The starting design is a helical minibinder of 83 residues, modelled with its first and fourth helices lying against the helices of a ribbon-helix-helix protein, a CopG domain-containing protein from Hyphomicrobiales. Every structure and every verdict on binding here comes from computation, with no experiment behind it.

Target sequence: MTVDDRLEIRITGEEKAALGQRAKAEGIPVSTLMRRGIRAVLQRPGRLEAQDAGAIVALCRRVNSLAARLDTIGANSDEIRALQRDLAQAHADGRSLLER

Starting design: SKKEQLRDFLYSFFSVLEKKIEKIKKGKKAKSAQAEVLKSLTKEEKKSIVELKEEFKKNPEYKEFFIFFEKFFGKNFKILLKN

Modelled complex:
């Protein structure tokens, strides 16, 4: 059984141009690039994977801890700088974990 | 997607915390970060969080996420159930 059905969607002119530029840069047809994108979406349906659950929960706990620290912090510049560093690190870890 | 919904929620949280740090540096008293995050959520974001919680509740591999959402949204959970 082949999967040769057709799907039509409306996209912006900007999106169409970007797809063409990407396909040219990679030296592949636009249709190949689009099929690759569809397979990536299907393989990564945007769900939370079980293998990532622990890291994501730990990140959420870190965010709650930062909020609690911030609610009790005074104007101490050392504590503020430490909190800023910890927040920036949590943000970077979140990008690495949730944007991959 | 559930991953994107969680990402967007956490990024809103980061934004609120960054703003609260700036207020504290200027000597201003800041409100609870959790309350500020909950007030800043759009209707769509609140719906997404409720959907996320229900998905975690149904799936035993996500039990730790369900416990987190229960703990975080405790007394404020009714605010998230409103449309």
């Amino acid at each position: 059984m082949t999967v040769d059905d057709r799907l039509e969607i409306r996209i912006t002119g900007e999106e169409k141009a970007a797809l063409g530029q990407r396909a040219k840069a990679e030296g592949i047809p636009v249709s190949t690039l689009m099929r690759r994108g569809i397979r990536a979406v299907l393989q990564r349906p945007g769900r939370l994977e079980a293998q990532d659950a622990g890291a994501i929960v730990a990140l959420c706990r870190r965010v709650n801890s930062l909020a609690a620290r911030l609610d009790t912090i005074g104007a101490n510049s050392d504590e503020i700088r430490a909190l800023q560093r910890d927040l920036a690190q949590a943000h970077a870890d979140g990008r690495s974990l949730l944007e991959r | 997607s559930k991953k994107e919904q969680l990402r967007d929620f956490l990024y809103s949280f980061f934004s609120v915390l960054e703003k609260k740090i700036e207020k504290i540096k200027k000597g201003k008293k800041a409100k609870s970060a959790q309350a500020e995050v909950l007030k800043s959520l759009t209707k769509e974001e609140k719906k997404s969080i409720v959907e996320l919680k229900e998905e975690f509740k149904k799936n035993p591999e996500y039990k730790e996420f369900f416990i987190f959402f229960e703990k975080f949204f405790g007394k404020n959970f009714k605010i998230l159930l409103k449309n």

The binder's first helix sets F13, F14, L17 and I21 along a largely nonpolar stretch of the target that includes V63, A67, L70 and L87. Its fourth helix brings F65, F68 and F72 against the target from I56 to N64. Polar links lie toward the edges, where binder Y11 hydrogen-bonds to target E99 and binder K20 forms a salt bridge with target D71. Each round edits the binder and is compared with the running best.

Round 1 makes the edit E18F in the first helix, and predicted affinity increases. The glutamate rests only on target L87, whereas the phenylalanine also reaches A88 and H91. An aromatic ring probably covers this mostly nonpolar surface better than a carboxylate, which is costly to take out of water. The edit is carried forward.

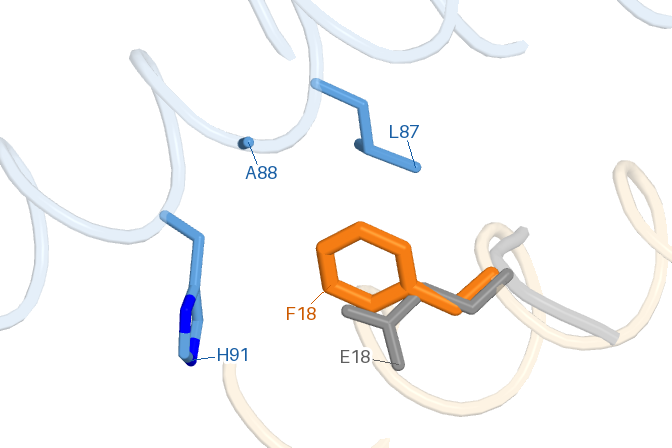
E18F beside target L87, A88 and H91, with the old side chain gray, the new one orange and the target's residues blue. Here and below, any dashes link polar atoms that lie close in one sampled model; only those that persist from model to model count as bonds in the text.

Round 2 combines F13M with K71E, and the pair is predicted to strengthen binding greatly. Methionine keeps the phenylalanine's contact with target V63 but gives up A67. In the fourth helix, the new glutamate grazes target N64, where lysine had no lasting partner. A flexible methionine may let the helices settle more comfortably, though neither edit can be credited separately. Both join the running best.

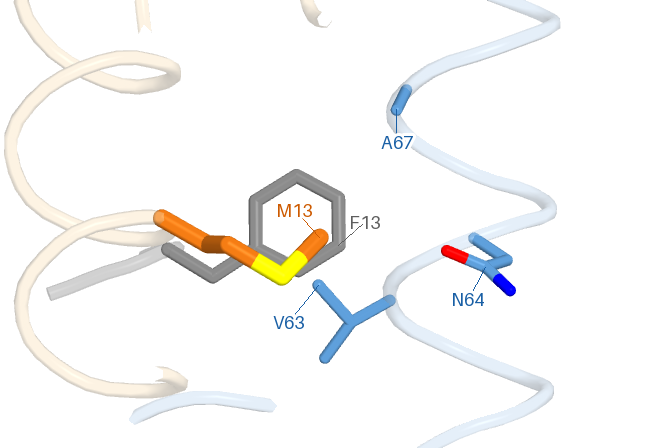
F13M with target V63, N64 and A67.

Round 3 tries R7K and Y62L, giving what is expected to be a much weaker binder. Lysine still touches target L98, and leucine, in a binder loop, still touches target L48. Elsewhere, binder L6 loses target C60, and a backbone hydrogen bond between binder F68 and target N64 disappears. The smaller side chains may seat the binder differently, but their own contacts do not explain the drop. The pair is discarded.

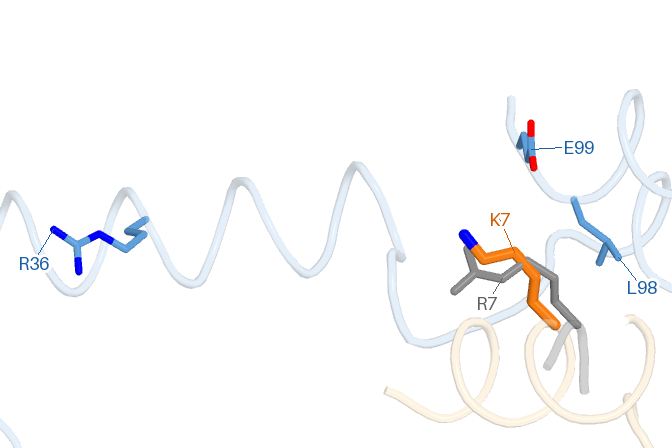
R7K near target R36, L98 and E99.

In round 4, L6K and F18W together sharply decrease predicted affinity. No reliable pose emerges, so the new contacts are unknown. Lysine puts a charge where leucine lay against target C60, and tryptophan needs more room than the phenylalanine on target L87, A88 and H91. Either could be responsible, and neither is kept.

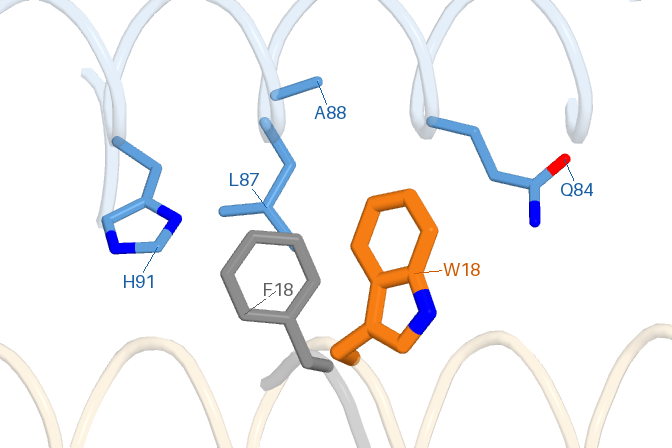
F18W with target Q84, L87, A88 and H91.

Round 5 introduces I21L and S32K, which are predicted to weaken binding substantially. Leucine retains target L70 and Q84 but misses L87, while lysine in the second helix loses the serine's faint touch on target D71. Binder Y11 also loses its hydrogen bond to target E99. Moving a side-chain branch may disturb the fit along the first helix, although the lysine could contribute too. The running best stands.

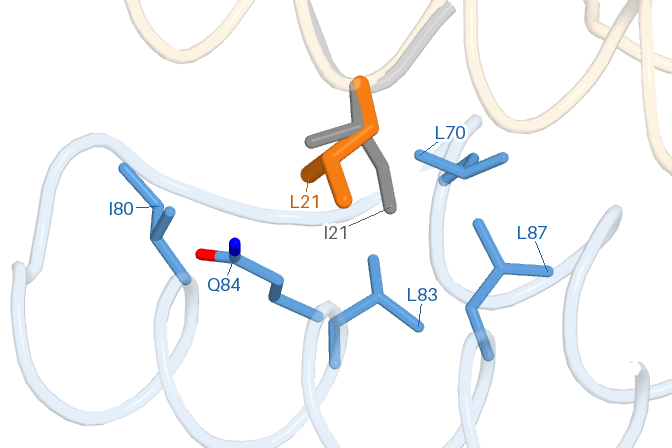
I21L among target L70, I80, L83, Q84 and L87, with the old binder laid onto the new pose.

With R7T and L17V in round 6, the design is expected to be a far weaker binder. Threonine still meets target L98, but valine trades the leucine's contacts with target A67 and L70 for V63, keeping L87. Both replacements are shorter and branch next to the backbone, which helices tend to disfavor, so reach and helix stability may both suffer. They are set aside.

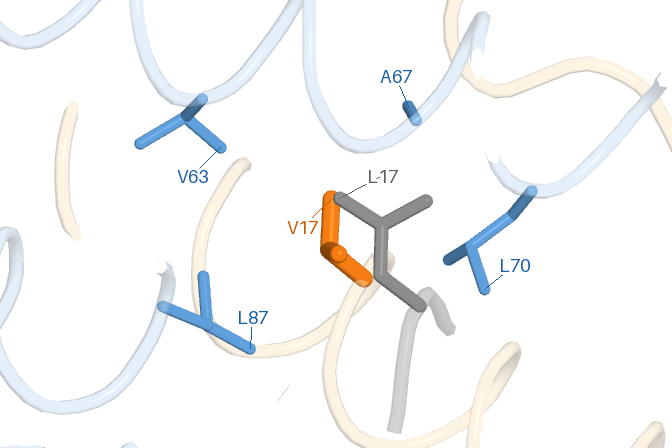
L17V with target V63, A67, L70 and L87.

Round 7 pairs K20Q with S32E, and predicted affinity increases. Glutamine stays on target L70 but gives up the salt bridge to D71, and the glutamate makes no persistent contact. Further along the first helix, binder L6 moves from target C60 to I56, while binder F9 and L10 gain target C60 and L59. This repacking may outweigh an exposed salt bridge, which often contributes little in water. Both edits are carried forward.

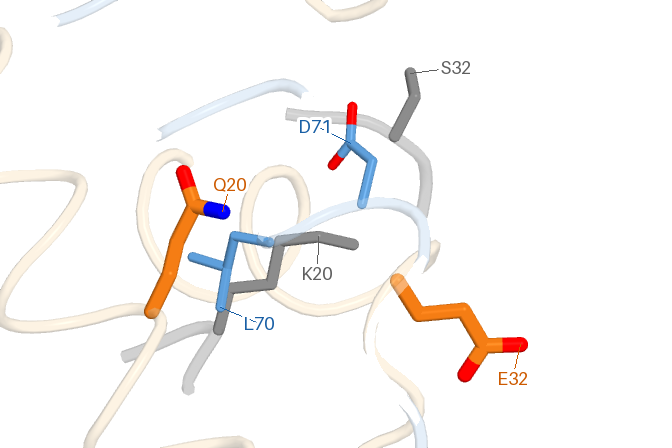
K20Q and S32E near target L70 and D71.

The edits of round 8, A30L and F65M, are predicted to weaken binding severely. The complex cannot be placed with confidence. Before the change, the alanine in the second helix skims target L70, D71 and I73, and the phenylalanine covers target I56, V57 and C60. Losing that ring or adding a branched nonpolar group beside D71 could each hurt. The running best is unchanged.

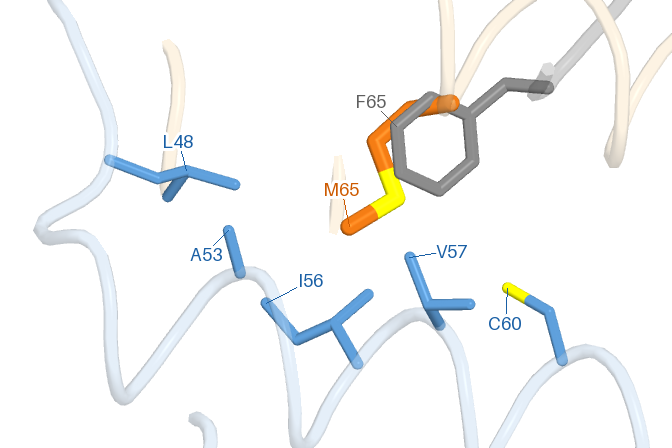
F65M with target L48, A53, I56, V57 and C60.

Round 9 brings Y11P and F65I, and predicted affinity decreases steeply. Proline loses the tyrosine's packing on target H91 and R95 and its hydrogen bond to E99. It also lacks the backbone NH that a helix relies on. Isoleucine reaches only target I56, leaving V57 and C60. Both helices thus give up an aromatic contact, a likely reason for the decline, and the edits are dropped.

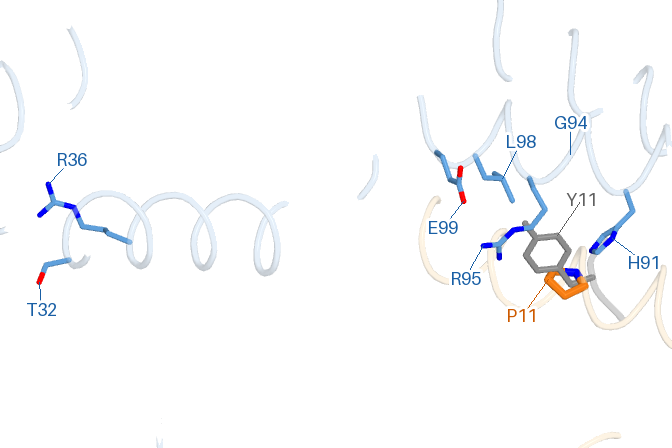
Y11P with nearby target residues, including H91, R95, L98 and E99.

Round 10 tests A30L again, now with F72Y, and the result is expected to be a much weaker binder. The pose is too uncertain to read. Tyrosine adds a hydroxyl to a ring that previously lay on target N64 and A67. The leucine shared with round 8 falls under suspicion, but it is not tested alone. Neither edit is retained.

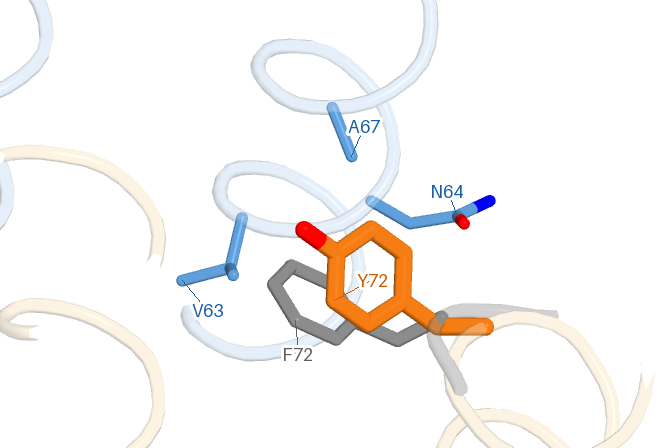
F72Y beside target V63, N64 and A67.

In round 11, E4D and F65Y leave predicted affinity about the same. Neither acid at binder position 4 holds a contact, and tyrosine covers target I56, V57 and C60 just as phenylalanine does. Alongside the methionine and isoleucine variants, this suggests that an aromatic ring suits position 65 and that a hydroxyl is tolerated. The running best remains in place.

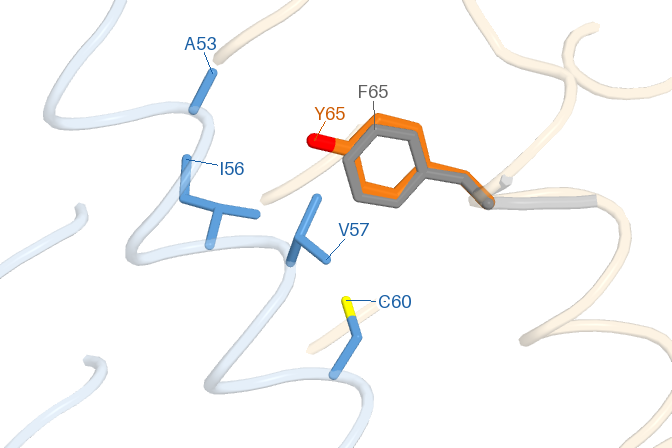
F65Y with target A53, I56, V57 and C60.

Round 12 applies R7M and F14I, which are predicted to weaken binding. Methionine adds target I56 and G94 to the arginine's contact with L98. Isoleucine keeps target V63, L87 and H91 but loses A90, and the hydrogen bond from binder Y11 to target E99 goes as well. The smaller residue at 14 may fill its site less completely, though the methionine could share the blame. Both are left behind.

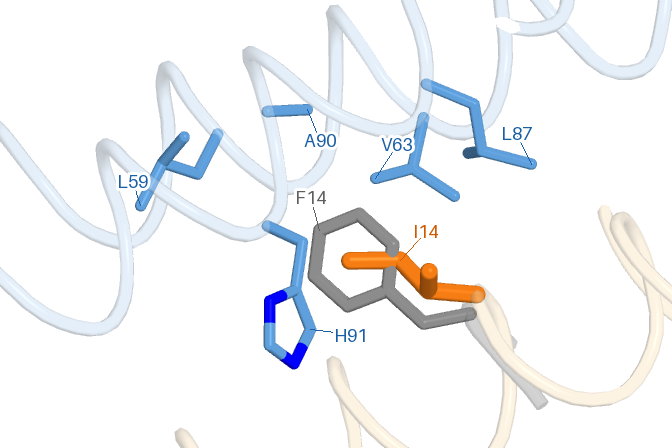
F14I among target L59, V63, L87, A90 and H91.

L10V and F68N, in round 13, produce little change in predicted affinity. Valine keeps target L59 and L98 but loses C60. Asparagine gives up the ring's packing on target V57 and R61, stays on C60 and adds a hydrogen bond to N64. The polar gain may offset the lost packing. The edits are not adopted.

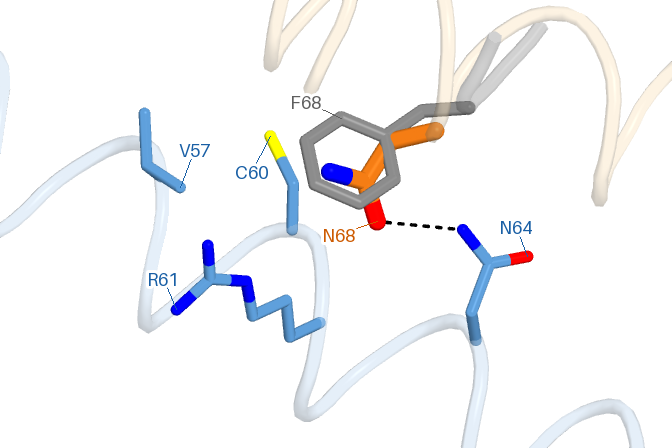
F68N with target V57, C60, R61 and N64.

Round 14 changes the start of the first helix with K3M and E4N, and the design is expected to bind about as well as the running best. Methionine lies on target L48 and I56 instead of the lysine's G46 and L98, while position 4 still has no partner. This end appears to accept alternative contacts without benefit, and the running best stays.

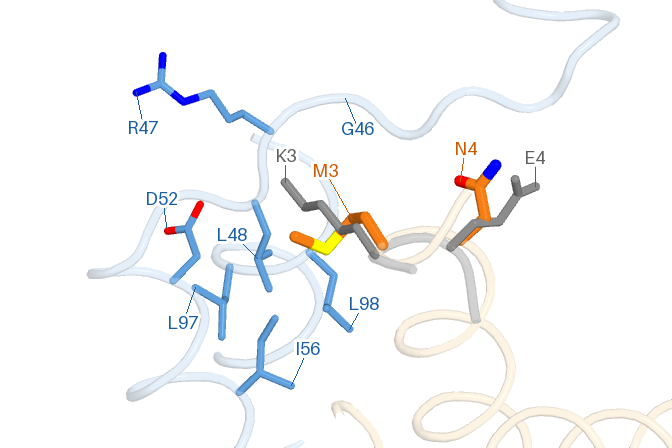
K3M and E4N with nearby target residues, including G46, L48, I56 and L98.

Round 15 makes the single edit E45D in the third helix, and it is predicted to weaken binding greatly. Neither side chain has a stable contact with the target, so direct contacts offer no explanation. Aspartate is a poorer helix former and might shift the binder's fold, which would fit binder F9 losing target C60 and binder I24 losing target L70. Glutamate is retained.

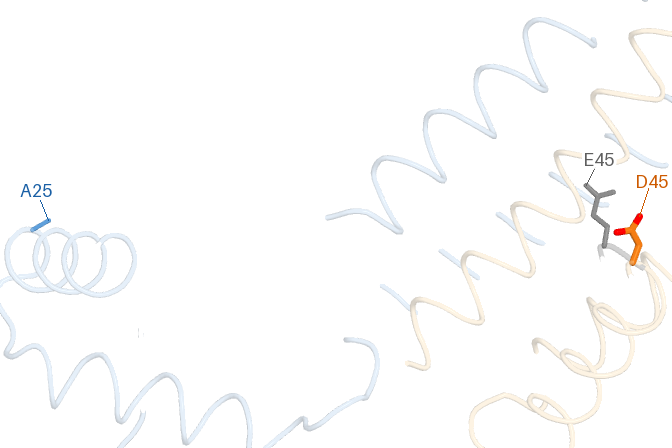
E45D with target A25.

Round 16 joins R7L to Y11F, and predicted affinity decreases by a wide margin. Leucine adds target I56 and L97 to L98. Phenylalanine keeps target H91 and R95 and gains G94 and L98, but has no hydroxyl to offer E99. The broader nonpolar contact may not make up for the polar groups removed at this edge. The pair is rejected.

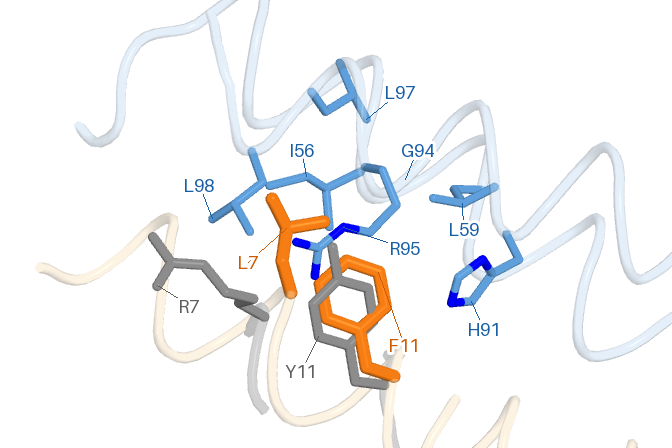
Y11F and R7L with nearby target residues, including I56, H91, R95, L97 and L98.

Round 17 combines R7L with E22M, and this too is expected to be a far weaker binder. Leucine touches only target L98, and methionine loses the glutamate's light contact with target Q84. Binder Y11 keeps its hydroxyl yet loses its bond to target E99. The recurrence hints that leucine suits position 7 poorly, without isolating it. Neither edit is kept.

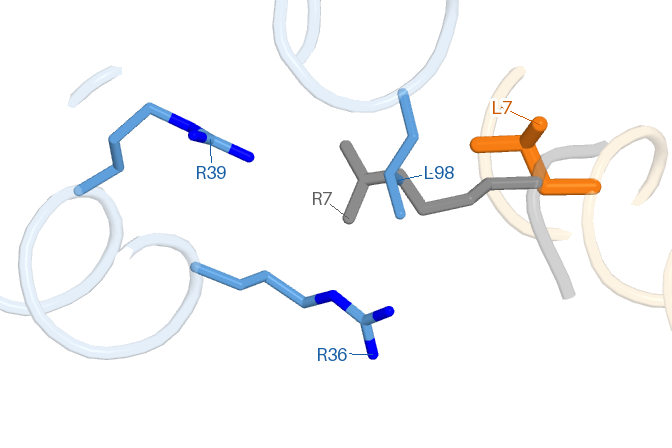
R7L near target R36, R39 and L98.

Round 18 introduces R7Q and A30Q, and predicted affinity is essentially unchanged. Glutamine 7 keeps target L98 and hydrogen-bonds to its backbone. Glutamine 30 lies on target L70 and D71 and hydrogen-bonds to the latter. Position 30 can therefore hold more than alanine, so the difficulty with leucine, if real, probably concerns shape or polarity. The running best is not replaced.

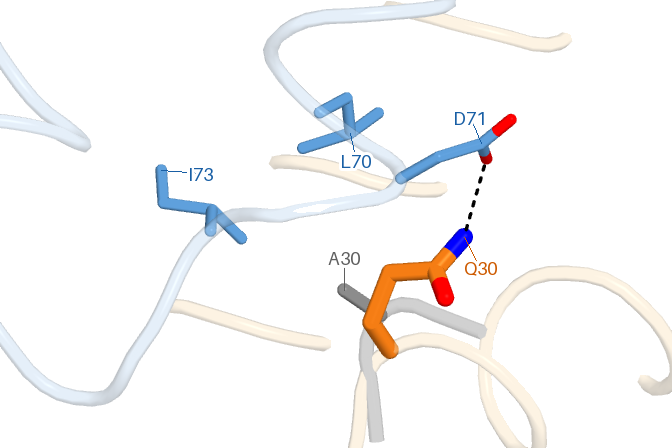
A30Q with target L70, D71 and I73.

The best design overall is that of round 7, carrying F13M, E18F, K20Q, S32E and K71E. Its modelled interface is confident, and it is expected to be a much stronger binder than the start.

Final design: SKKEQLRDFLYSMFSVLFKQIEKIKKGKKAKEAQAEVLKSLTKEEKKSIVELKEEFKKNPEYKEFFIFFEEFFGKNFKILLKN

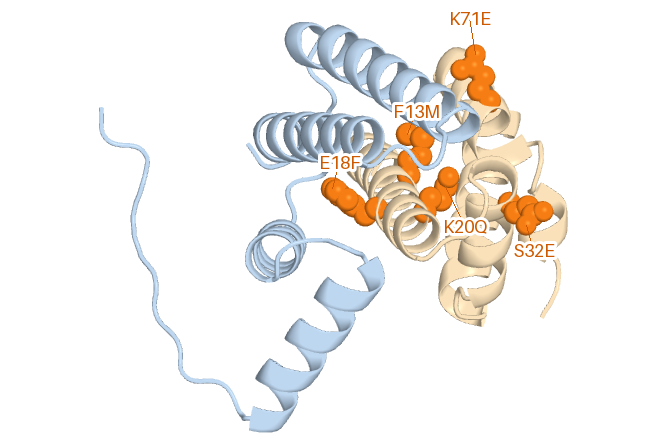
The whole final complex, with the target pale blue, the binder pale orange and the side chains that differ from the start as orange spheres.

For this target, the predictions favor a nonpolar face on the binder's first helix: phenylalanines at 14 and 18 around target L87 and H91, leucine at 17 on target A67 and L87, and isoleucine at 21 on target L70. In the fourth helix, they favor phenylalanine or tyrosine at 65 over target I56, V57 and C60, with phenylalanine at 72 beside target N64 and A67. At the edge, they favor tyrosine at 11 bonding to target E99 and arginine, or perhaps glutamine, at 7. Methionine at 13, glutamine at 20 and glutamates at 32 and 71 are supported only in their pairs, while positions 3, 4, 10 and 68 appear more tolerant.

The predictions disfavor shortening the side chains at 14 and 17, removing the ring at 65, placing leucine at 7 or 30, and putting proline at 11, although all these cautions rest on paired edits. The one isolated warning is aspartate at 45, which shows that even a conservative edit without target contacts can carry a large predicted cost.